The target was a DUF3606 domain-containing protein from Burkholderiales.

Target sequence: MSDNTHHRGGSDRLRINLNEDYEVAHWTRKFGISREVLKGAIDEVGDHVHDVDEYLQERESAGHSHSA

Starting antibody Fv, with VH and VL each numbered sequentially: VH: QVQLPESGPRLVKPSETLSLTCSVSGESVNNPYNDWTWIRQHPGKGLEWIGNIDYVPITKYSPSLKTRLTISIDTSKNQFYLRLNSATAADTAVYYCARLKELFIDPSVSILIMDVWGQGTTVTVSS VL: DIVMTQSPLSLPVTPGEPASISCRSSQSILDDDGLTFLDWYLQKPGQSPQLLIYLVSNRFSGVPDRFSGSGSGTYFTLKISRVEAEDVGVYYCMQNFRGRYTFGQGTKVEIK

A model of the two together, with the target as the first chain:
């Protein structure tokens, strides 16, 4: 078993590292968004996962309200 | 050896809240490489995903249940929970909790797999 | 949501013979990285579901090599090359494209 866990992004995984392909893939899948939307969210609110999640939920609520 | 026993009341009256607990042993619910999930199975029917929670916590809910559904986590007790408000007979099912484990298929690619399931608990919604 | 449709829903088998179960998704489950998010589960009688196959064709740890998965696009197949008595139960395909999960209806495999 490789021990490259020392080389994965942040050890507590509270930040999104856009320079790590597996982190980008992980968070895009988890949030259900494209890479471009993820990058845009980080540009707006920074790279803390909690802040990105909050930002995305606010935008989802706004988009939902437009369906009328 | 990770174990995920489900617990809670087996009988729930209509309009009341269905509440279940998943007690995790063998690892921490706060593990950043796992998500925790609820699945149910109606009598004689197939599996239905309810929702997920992780260490942050980030929740994802099935759209059909979202308006009635809360999933929460308590790291001090190493548990996560299901609350489904306004229960009806249609909520009668066996409820499972499961681990969504991150699996690295190479150093730069990972997926989540449901590798450990609880034994299931039957909840009946009836007057 | 993505609907997963299995066929057949009931599959009586004779031990020693092959079995095949199909699963069709209502839309693509291929992500931008070229991964197809299709898994197979077996629920043996009286037991919780267990993972058999992930990402179309990869056997999970401990799964016998008589189980194989294949497919592309929106059509997928689970094959059992020689059915054994312990293989009875309900088989489910599942997709988890973009963090949403849906299961097929299940295929009940039983000894005839």
């Amino acid at each position: 078993m490789s021990d490259n866990t020392h080389h994965r992004g942040g050890s507590d995984r509270l930040r999104i590292n856009l320079n790590e392909d597996y982190e980008v893939a992980h968070w895009t899948r988890k949030f259900g968004i494209s890479r471009e939307v993820l990058k845009g969210a980080i540009d707006e609110v920074g790279d803390h996962v909690h802040d990105v999640d909050e930002y995305l939920q606010e935008r989802e609520s706004a988009g939902h309200s437009h369906s009328a | 050896q990770v174990q995920l026993p489900e617990s809670g009341p087996r009988l729930v009256k209509p309009s009341e809240t269905l509440s279940l607990t998943c007690s995790v042993s063998g690892e921490s619910v706060n593990n950043p490489y796992n998500d925790w999930t609820w699945i149910r199975q109606h009598p004689g029917k197939g599996l239905e995903w309810i929702g997920n929670i992780d260490y942050v916590p980030i929740t994802k809910y099935s759209p059909s249940l979202k308006t009635r559904l809360t999933i929460s986590i308590d790291t001090s007790k190493n548990q996560f929970y299901l609350r489904l408000n306004s229960a009806t007979a249609a909520d009668t099912a066996v409820y499972y909790c499961a681990r969504l484990k991150e699996l690295f298929i190479d150093p730069s690619v990972s997926i989540l797999i449901m590798d450990v399931w609880g034994q299931g608990t039957t909840v009946t919604v009836s007057s | 949501d993505i609907v997963m449709t299995q066929s057949p829903l009931s599959l009586p088998v004779t031990p020693g013979e092959p079995a095949s179960i199909s699963c069709r998704s209502s839309q693509s489950i291929l992500d931008d990285d070229g991964l197809t998010f299709l898994d197979w589960y077996l629920q043996k009688p009286g037991q919780s579901p267990q993972l058999l196959i992930y990402l179309v064709s990869n056997r999970f740890s401990g799964v016998p090599d008589r189980f194989s998965g294949s497919g592309s696009g929106t059509y997928f197949t689970l094959k059992i090359s020689r059915v054994e008595a312990e293989d009875v139960g309900v088989y489910y395909c599942m997709q988890n494209f973009r963090g949403r999960y849906t299961f097929g209806q299940g295929t009940k495999v039983e000894i005839k």

All structures here were computed rather than measured, so every effect on binding is a prediction.

The first mutant, VH Y33R, was predicted to be damaging. The CDR-H1 tyrosine had rested against target R13, whereas the arginine found no stable partner, perhaps because like charges repelled. The binding pose shifted: VH Y55 lost its hydrogen bond to the target R13 backbone, VH V56 left target V49, and VH E102 moved its salt bridge from target R13 to R29. VH S110 and L112 also gained contacts with R29, but the starting design remained the parent.

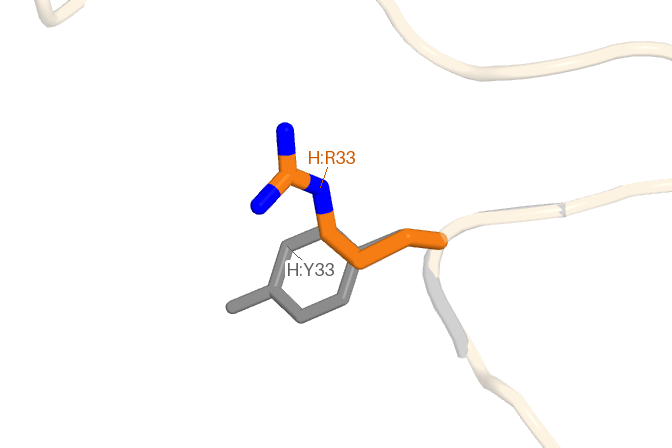
VH Y33R, with the old binder laid onto the new pose, the old side chain gray and the new one orange; target residues, blue in close-ups, are too distant to appear. Here and below, any dashes link polar atoms that lie close in one sampled model; some don't hold up in repeat predictions, and the text doesn't count them.

VL D31E, in CDR-L1, was predicted to be tolerated, meaning about level with the parent. The aspartate had formed a salt bridge with target R29, which the longer glutamate only grazed, and the backbone of VH S110 lost its hydrogen bond to that arginine. The contacts did not explain why these losses cost so little. Like any merely tolerated substitution, this one was not carried forward.

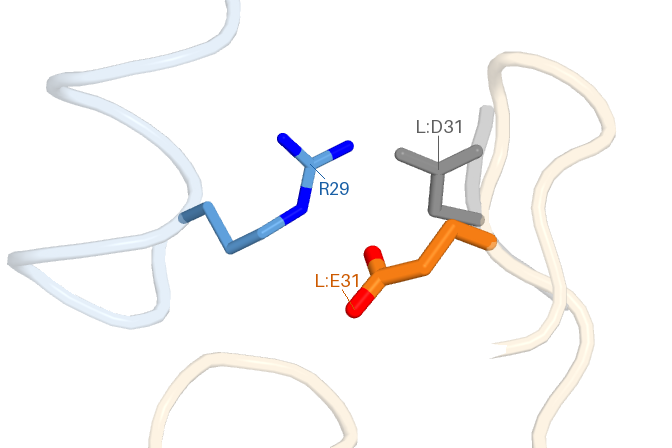
VL D31E beside target R29.

In CDR-L3, VL R98S was also predicted to be tolerated. The arginine had lain against target G32, while the short serine only brushed target R29, and VH K60 lost its hydrogen bond to the target F31 backbone. A long, charged side chain seemed dispensable here.

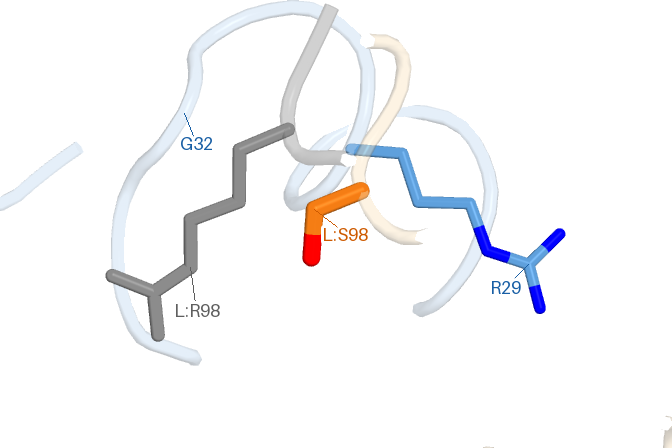
VL R98S with target R29 and G32.

The neighbouring substitution, VL G99S, made no appreciable difference to the prediction. Glycine had made a main-chain hydrogen bond with the backbone of target R29. Serine also bonded to that backbone and leaned against target K30, so there was room for a side chain, although filling it this way gained nothing.

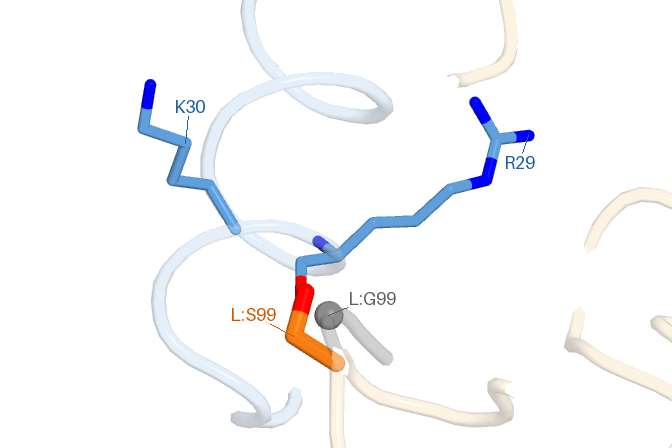
VL G99S with target R29 and K30.

VH P32S was predicted to be neutral. This CDR-H1 proline had sat against target R13, and serine preserved the contact while adding a hydrogen bond through its own backbone. Any benefit may have been offset by losing the rigidity of the proline ring.

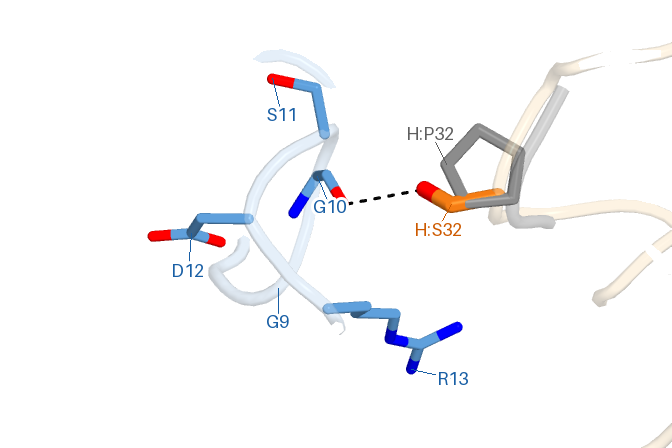
VH P32S alongside the target stretch from G9 to R13.

The VL G99P mutant came out as tolerated in the prediction. Proline has no amide hydrogen to donate, and the main-chain bond to target R29 disappeared, leaving only glancing contact with R29 and K30. VH K60 traded its hydrogen bond to target F31 for packing, and VH K66 lost its salt bridge to target E60. Apparently none of these bonds was essential.

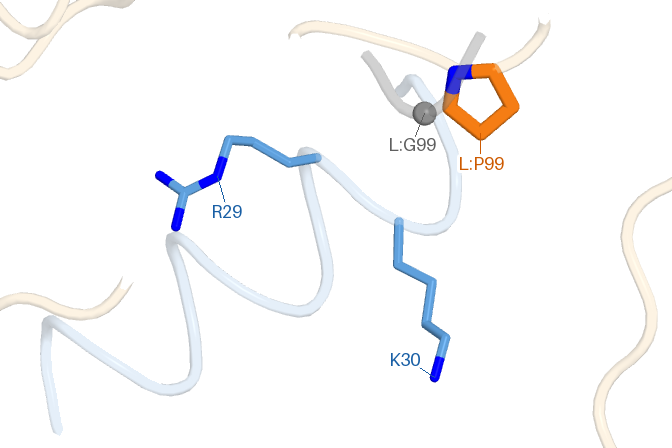
VL G99P next to target R29 and K30.

Removing a hydroxyl in CDR-H2 with VH Y55F was predicted to be tolerated. Tyrosine had both contacted target R13 and hydrogen-bonded to its backbone. Phenylalanine gave up the bond but lay against target R13 and L14, and the added nonpolar contact may have compensated.

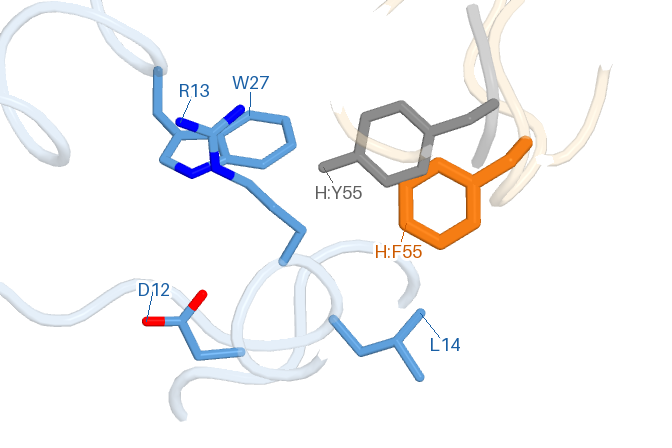
VH Y55F among target D12, R13, L14 and W27.

VL D33N was predicted to be damaging and was dropped. The CDR-L1 aspartate had formed salt bridges with target R29 and R35, whereas asparagine merely skimmed target A25. Because the two side chains are nearly the same size and shape, the lost negative charge was the likely cause.

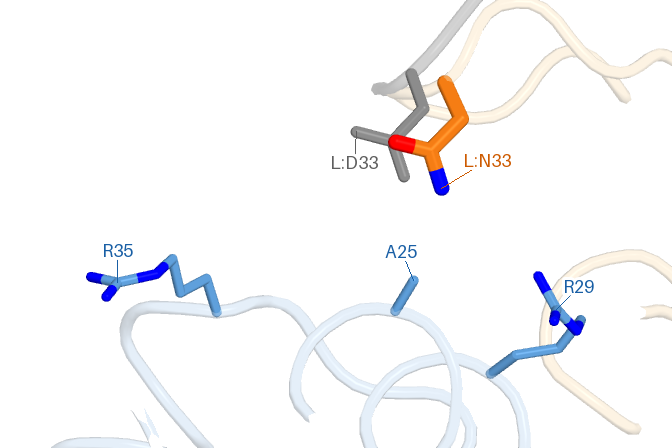
VL D33N with target A25, R29 and R35.

In CDR-H3, VH I111M left predicted binding essentially unchanged. Isoleucine had been only marginally in touch with target R29, and the more flexible methionine made no lasting contact, so there was probably little to lose.

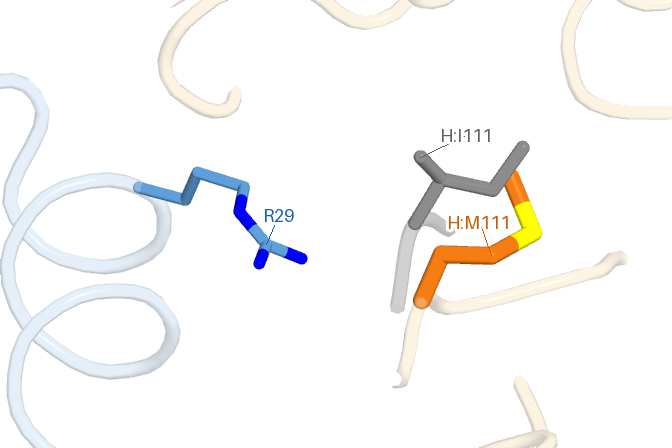
VH I111M near target R29.

The prediction for VL R98K was neutral. Lysine kept the positive charge and settled against target G32 as arginine had. Together with the serine mutant, this suggested a fairly permissive position.

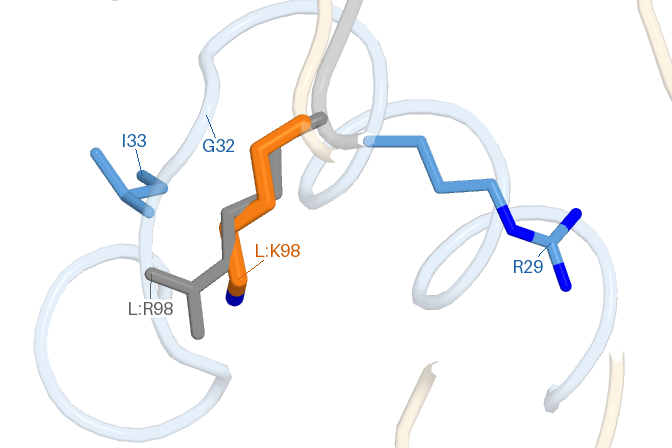
VL R98K with target R29, G32 and I33.

VH Y55W was predicted to be tolerated. The indole lay against target R13 and L14 without the tyrosine's hydrogen bond, and the pose shifted. VH E102 left target R13 for a salt bridge with R29 and a hydrogen bond to H26, while VH Y33 and V56 lost contact with target R13 and V49, respectively. A similar rearrangement had accompanied VH Y33R, so the shift alone probably did not account for that mutant's penalty.

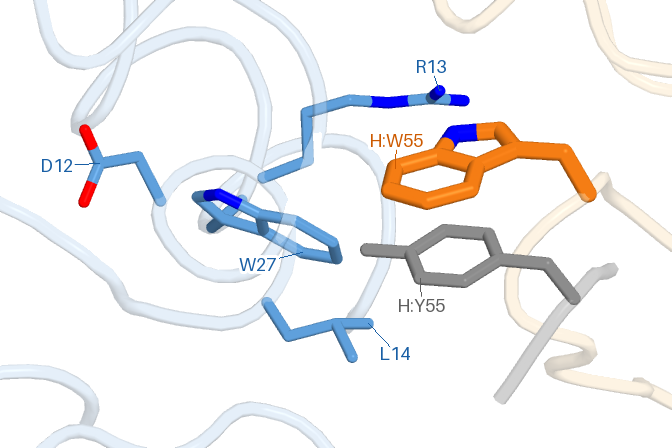
VH Y55W among target D12, R13, L14 and W27.

Enlarging a CDR-H3 aromatic with VH F104W had no clear predicted effect. Phenylalanine and tryptophan both rested on target Y22, and the larger ring found no additional partner.

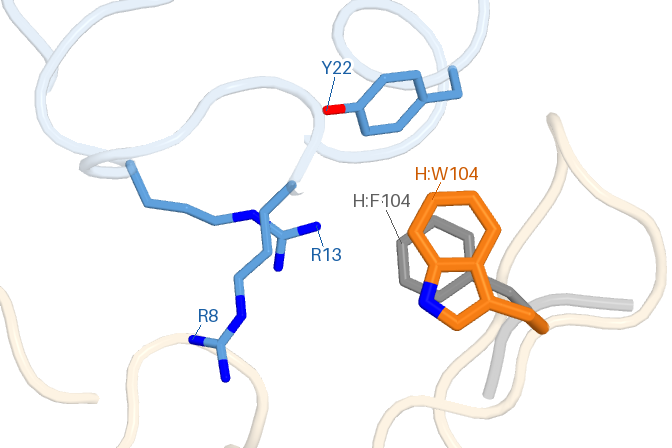
VH F104W with target R8, R13 and Y22.

Further along that loop, VH S108H was predicted to be tolerated. Serine had lightly touched target D21 and Y22, and histidine just reached Y22. Neither side chain was closely engaged, which may explain the indifference to size.

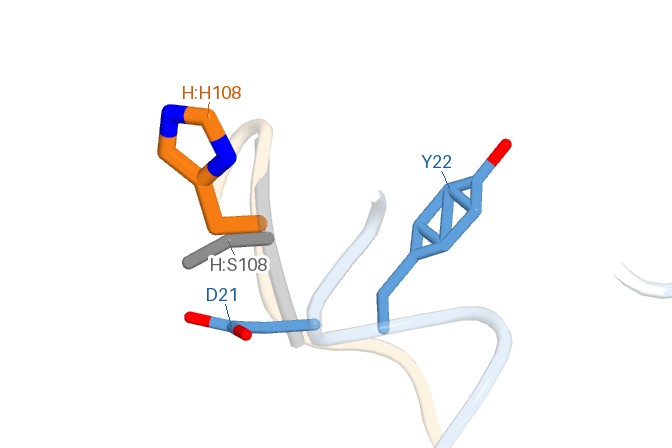
VH S108H beside target D21 and Y22.

VL F37W, in CDR-L1, was likewise neutral in the prediction. The old and new rings each lay against target R29. Aromatic faces generally suit arginine, and phenylalanine apparently already offered enough surface.

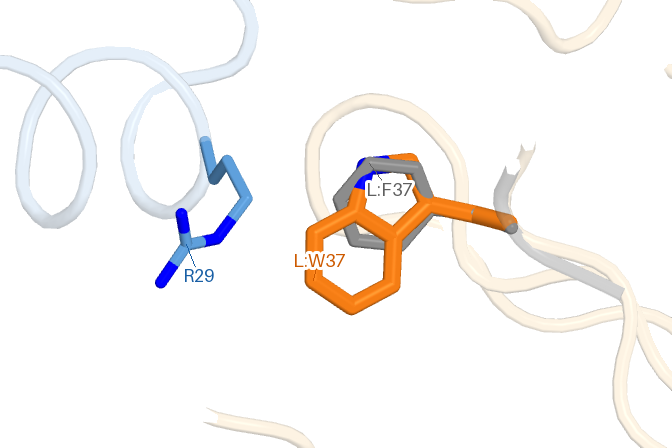
VL F37W with target R29.

The VH D35S mutant was predicted to be tolerated. A salt bridge from CDR-H1 to target K30 became a hydrogen bond from serine. The parent also paired that lysine with VH D54, which may have made this charge easier to spare than the one at VL D33.

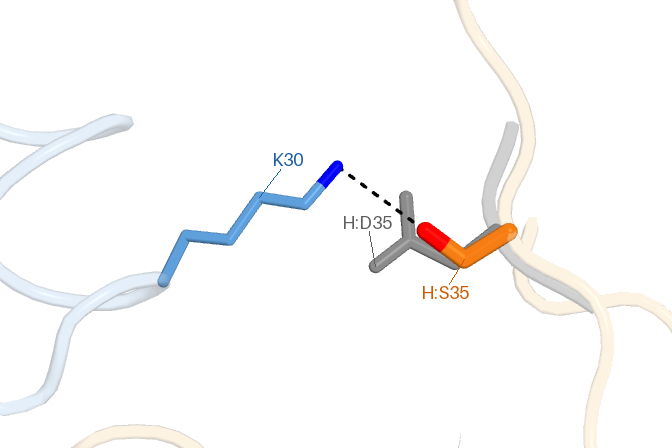
VH D35S next to target K30.

VL G99N was predicted to be advantageous, and this mutant became the parent. Where glycine had bonded to the backbone of target R29, asparagine hydrogen-bonded to the backbone of target K30 and nestled against that residue. Serine had also contacted K30 without benefit, so the gain plausibly came from the longer amide side chain reaching a different backbone partner.

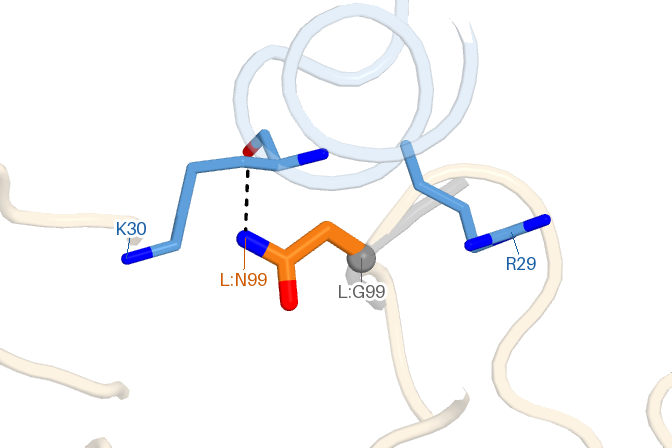
VL G99N with target R29 and K30.

On that background, VH V56L was predicted to be advantageous and was carried forward too. The CDR-H2 valine had contacted target V49 and H50, while leucine reached target L14 and W27, a hydrophobic surface that probably suited its extra length. Elsewhere, VH I58 gained contact with target V49, the VH T59 backbone bonded to target Q57, and VH P107 made a main-chain hydrogen bond with target Y22. Some of the benefit may therefore have come from better seating across the interface.

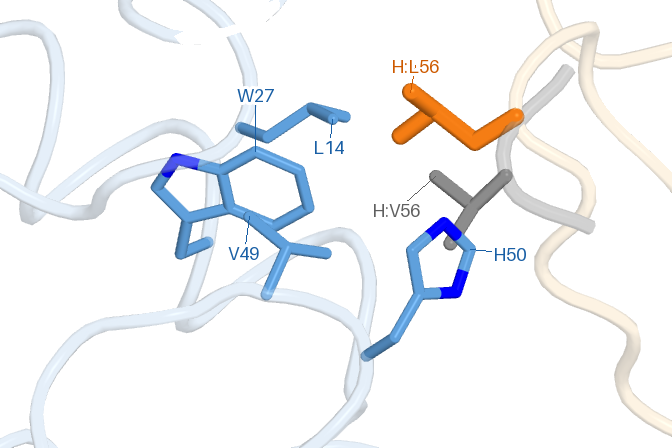
VH V56L among target L14, W27, V49 and H50.

Added to this doubly substituted parent, VH T59N was predicted to be tolerated and was not retained. The hydrogen bond to target Q57 persisted, as one might expect of a bond made by the CDR-H2 backbone. VL R98 picked up contacts with target I33 and S34, while VH I58 lost its contact with target V49.

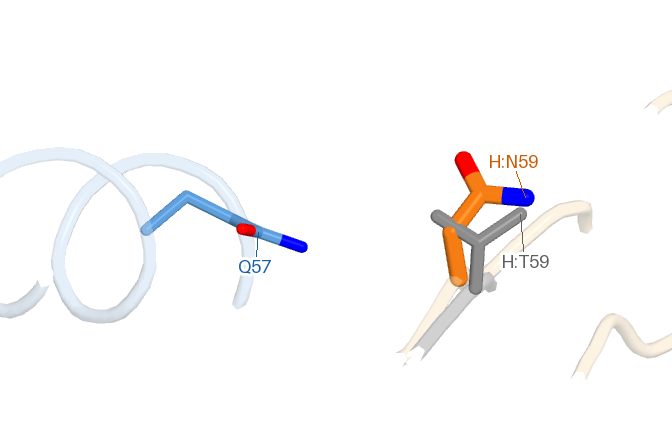
VH T59N beside target Q57.

The best design overall carried VL G99N and VH V56L: VH: QVQLPESGPRLVKPSETLSLTCSVSGESVNNPYNDWTWIRQHPGKGLEWIGNIDYLPITKYSPSLKTRLTISIDTSKNQFYLRLNSATAADTAVYYCARLKELFIDPSVSILIMDVWGQGTTVTVSS VL: DIVMTQSPLSLPVTPGEPASISCRSSQSILDDDGLTFLDWYLQKPGQSPQLLIYLVSNRFSGVPDRFSGSGSGTYFTLKISRVEAEDVGVYYCMQNFRNRYTFGQGTKVEIK

It was predicted to be far better than the starting design, although confidence in its modelled interface was only moderate.

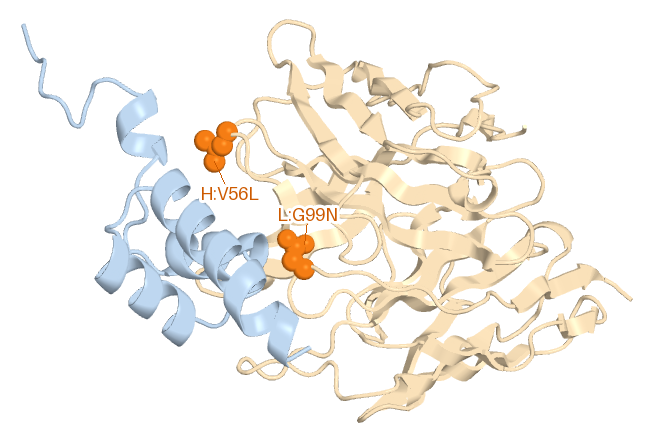
The final complex, with the target pale blue, the binder pale orange and the side chains from VL G99N and VH V56L as orange spheres.

Taken together, the predictions favored a binder that combined hydrophobic contact from CDR-H2 with polar recognition around target R29 and K30. The clearest preferences were for leucine at VH 56, reaching target L14 and W27, and asparagine at VL 99, bonding to the target K30 backbone, where serine and proline had offered no gain. In the final model, the acidic VH D35 and D54 paired with K30, while R29 was held by the acidic VL D31, the aromatic VL F37, the aliphatic VH L112 and the VH S110 backbone. Around this core, an aromatic at VH 104 covered target Y22, VH I58 lay against target V49 and D53, VH E102 bonded to target H26, and VL R100 paired with target E60.

The predictions argued against placing arginine at VH 33 or neutralizing the aspartate at VL 33, although both were tested on the starting design and neither position was among the final model's main contacts. Larger aromatic rings at VH 55, VH 104 and VL 37 brought no advantage, and VL 98 accepted either lysine or serine. Added bulk was favored only at VH 56 and VL 99, where a modestly longer side chain reached a new partner of matching chemistry.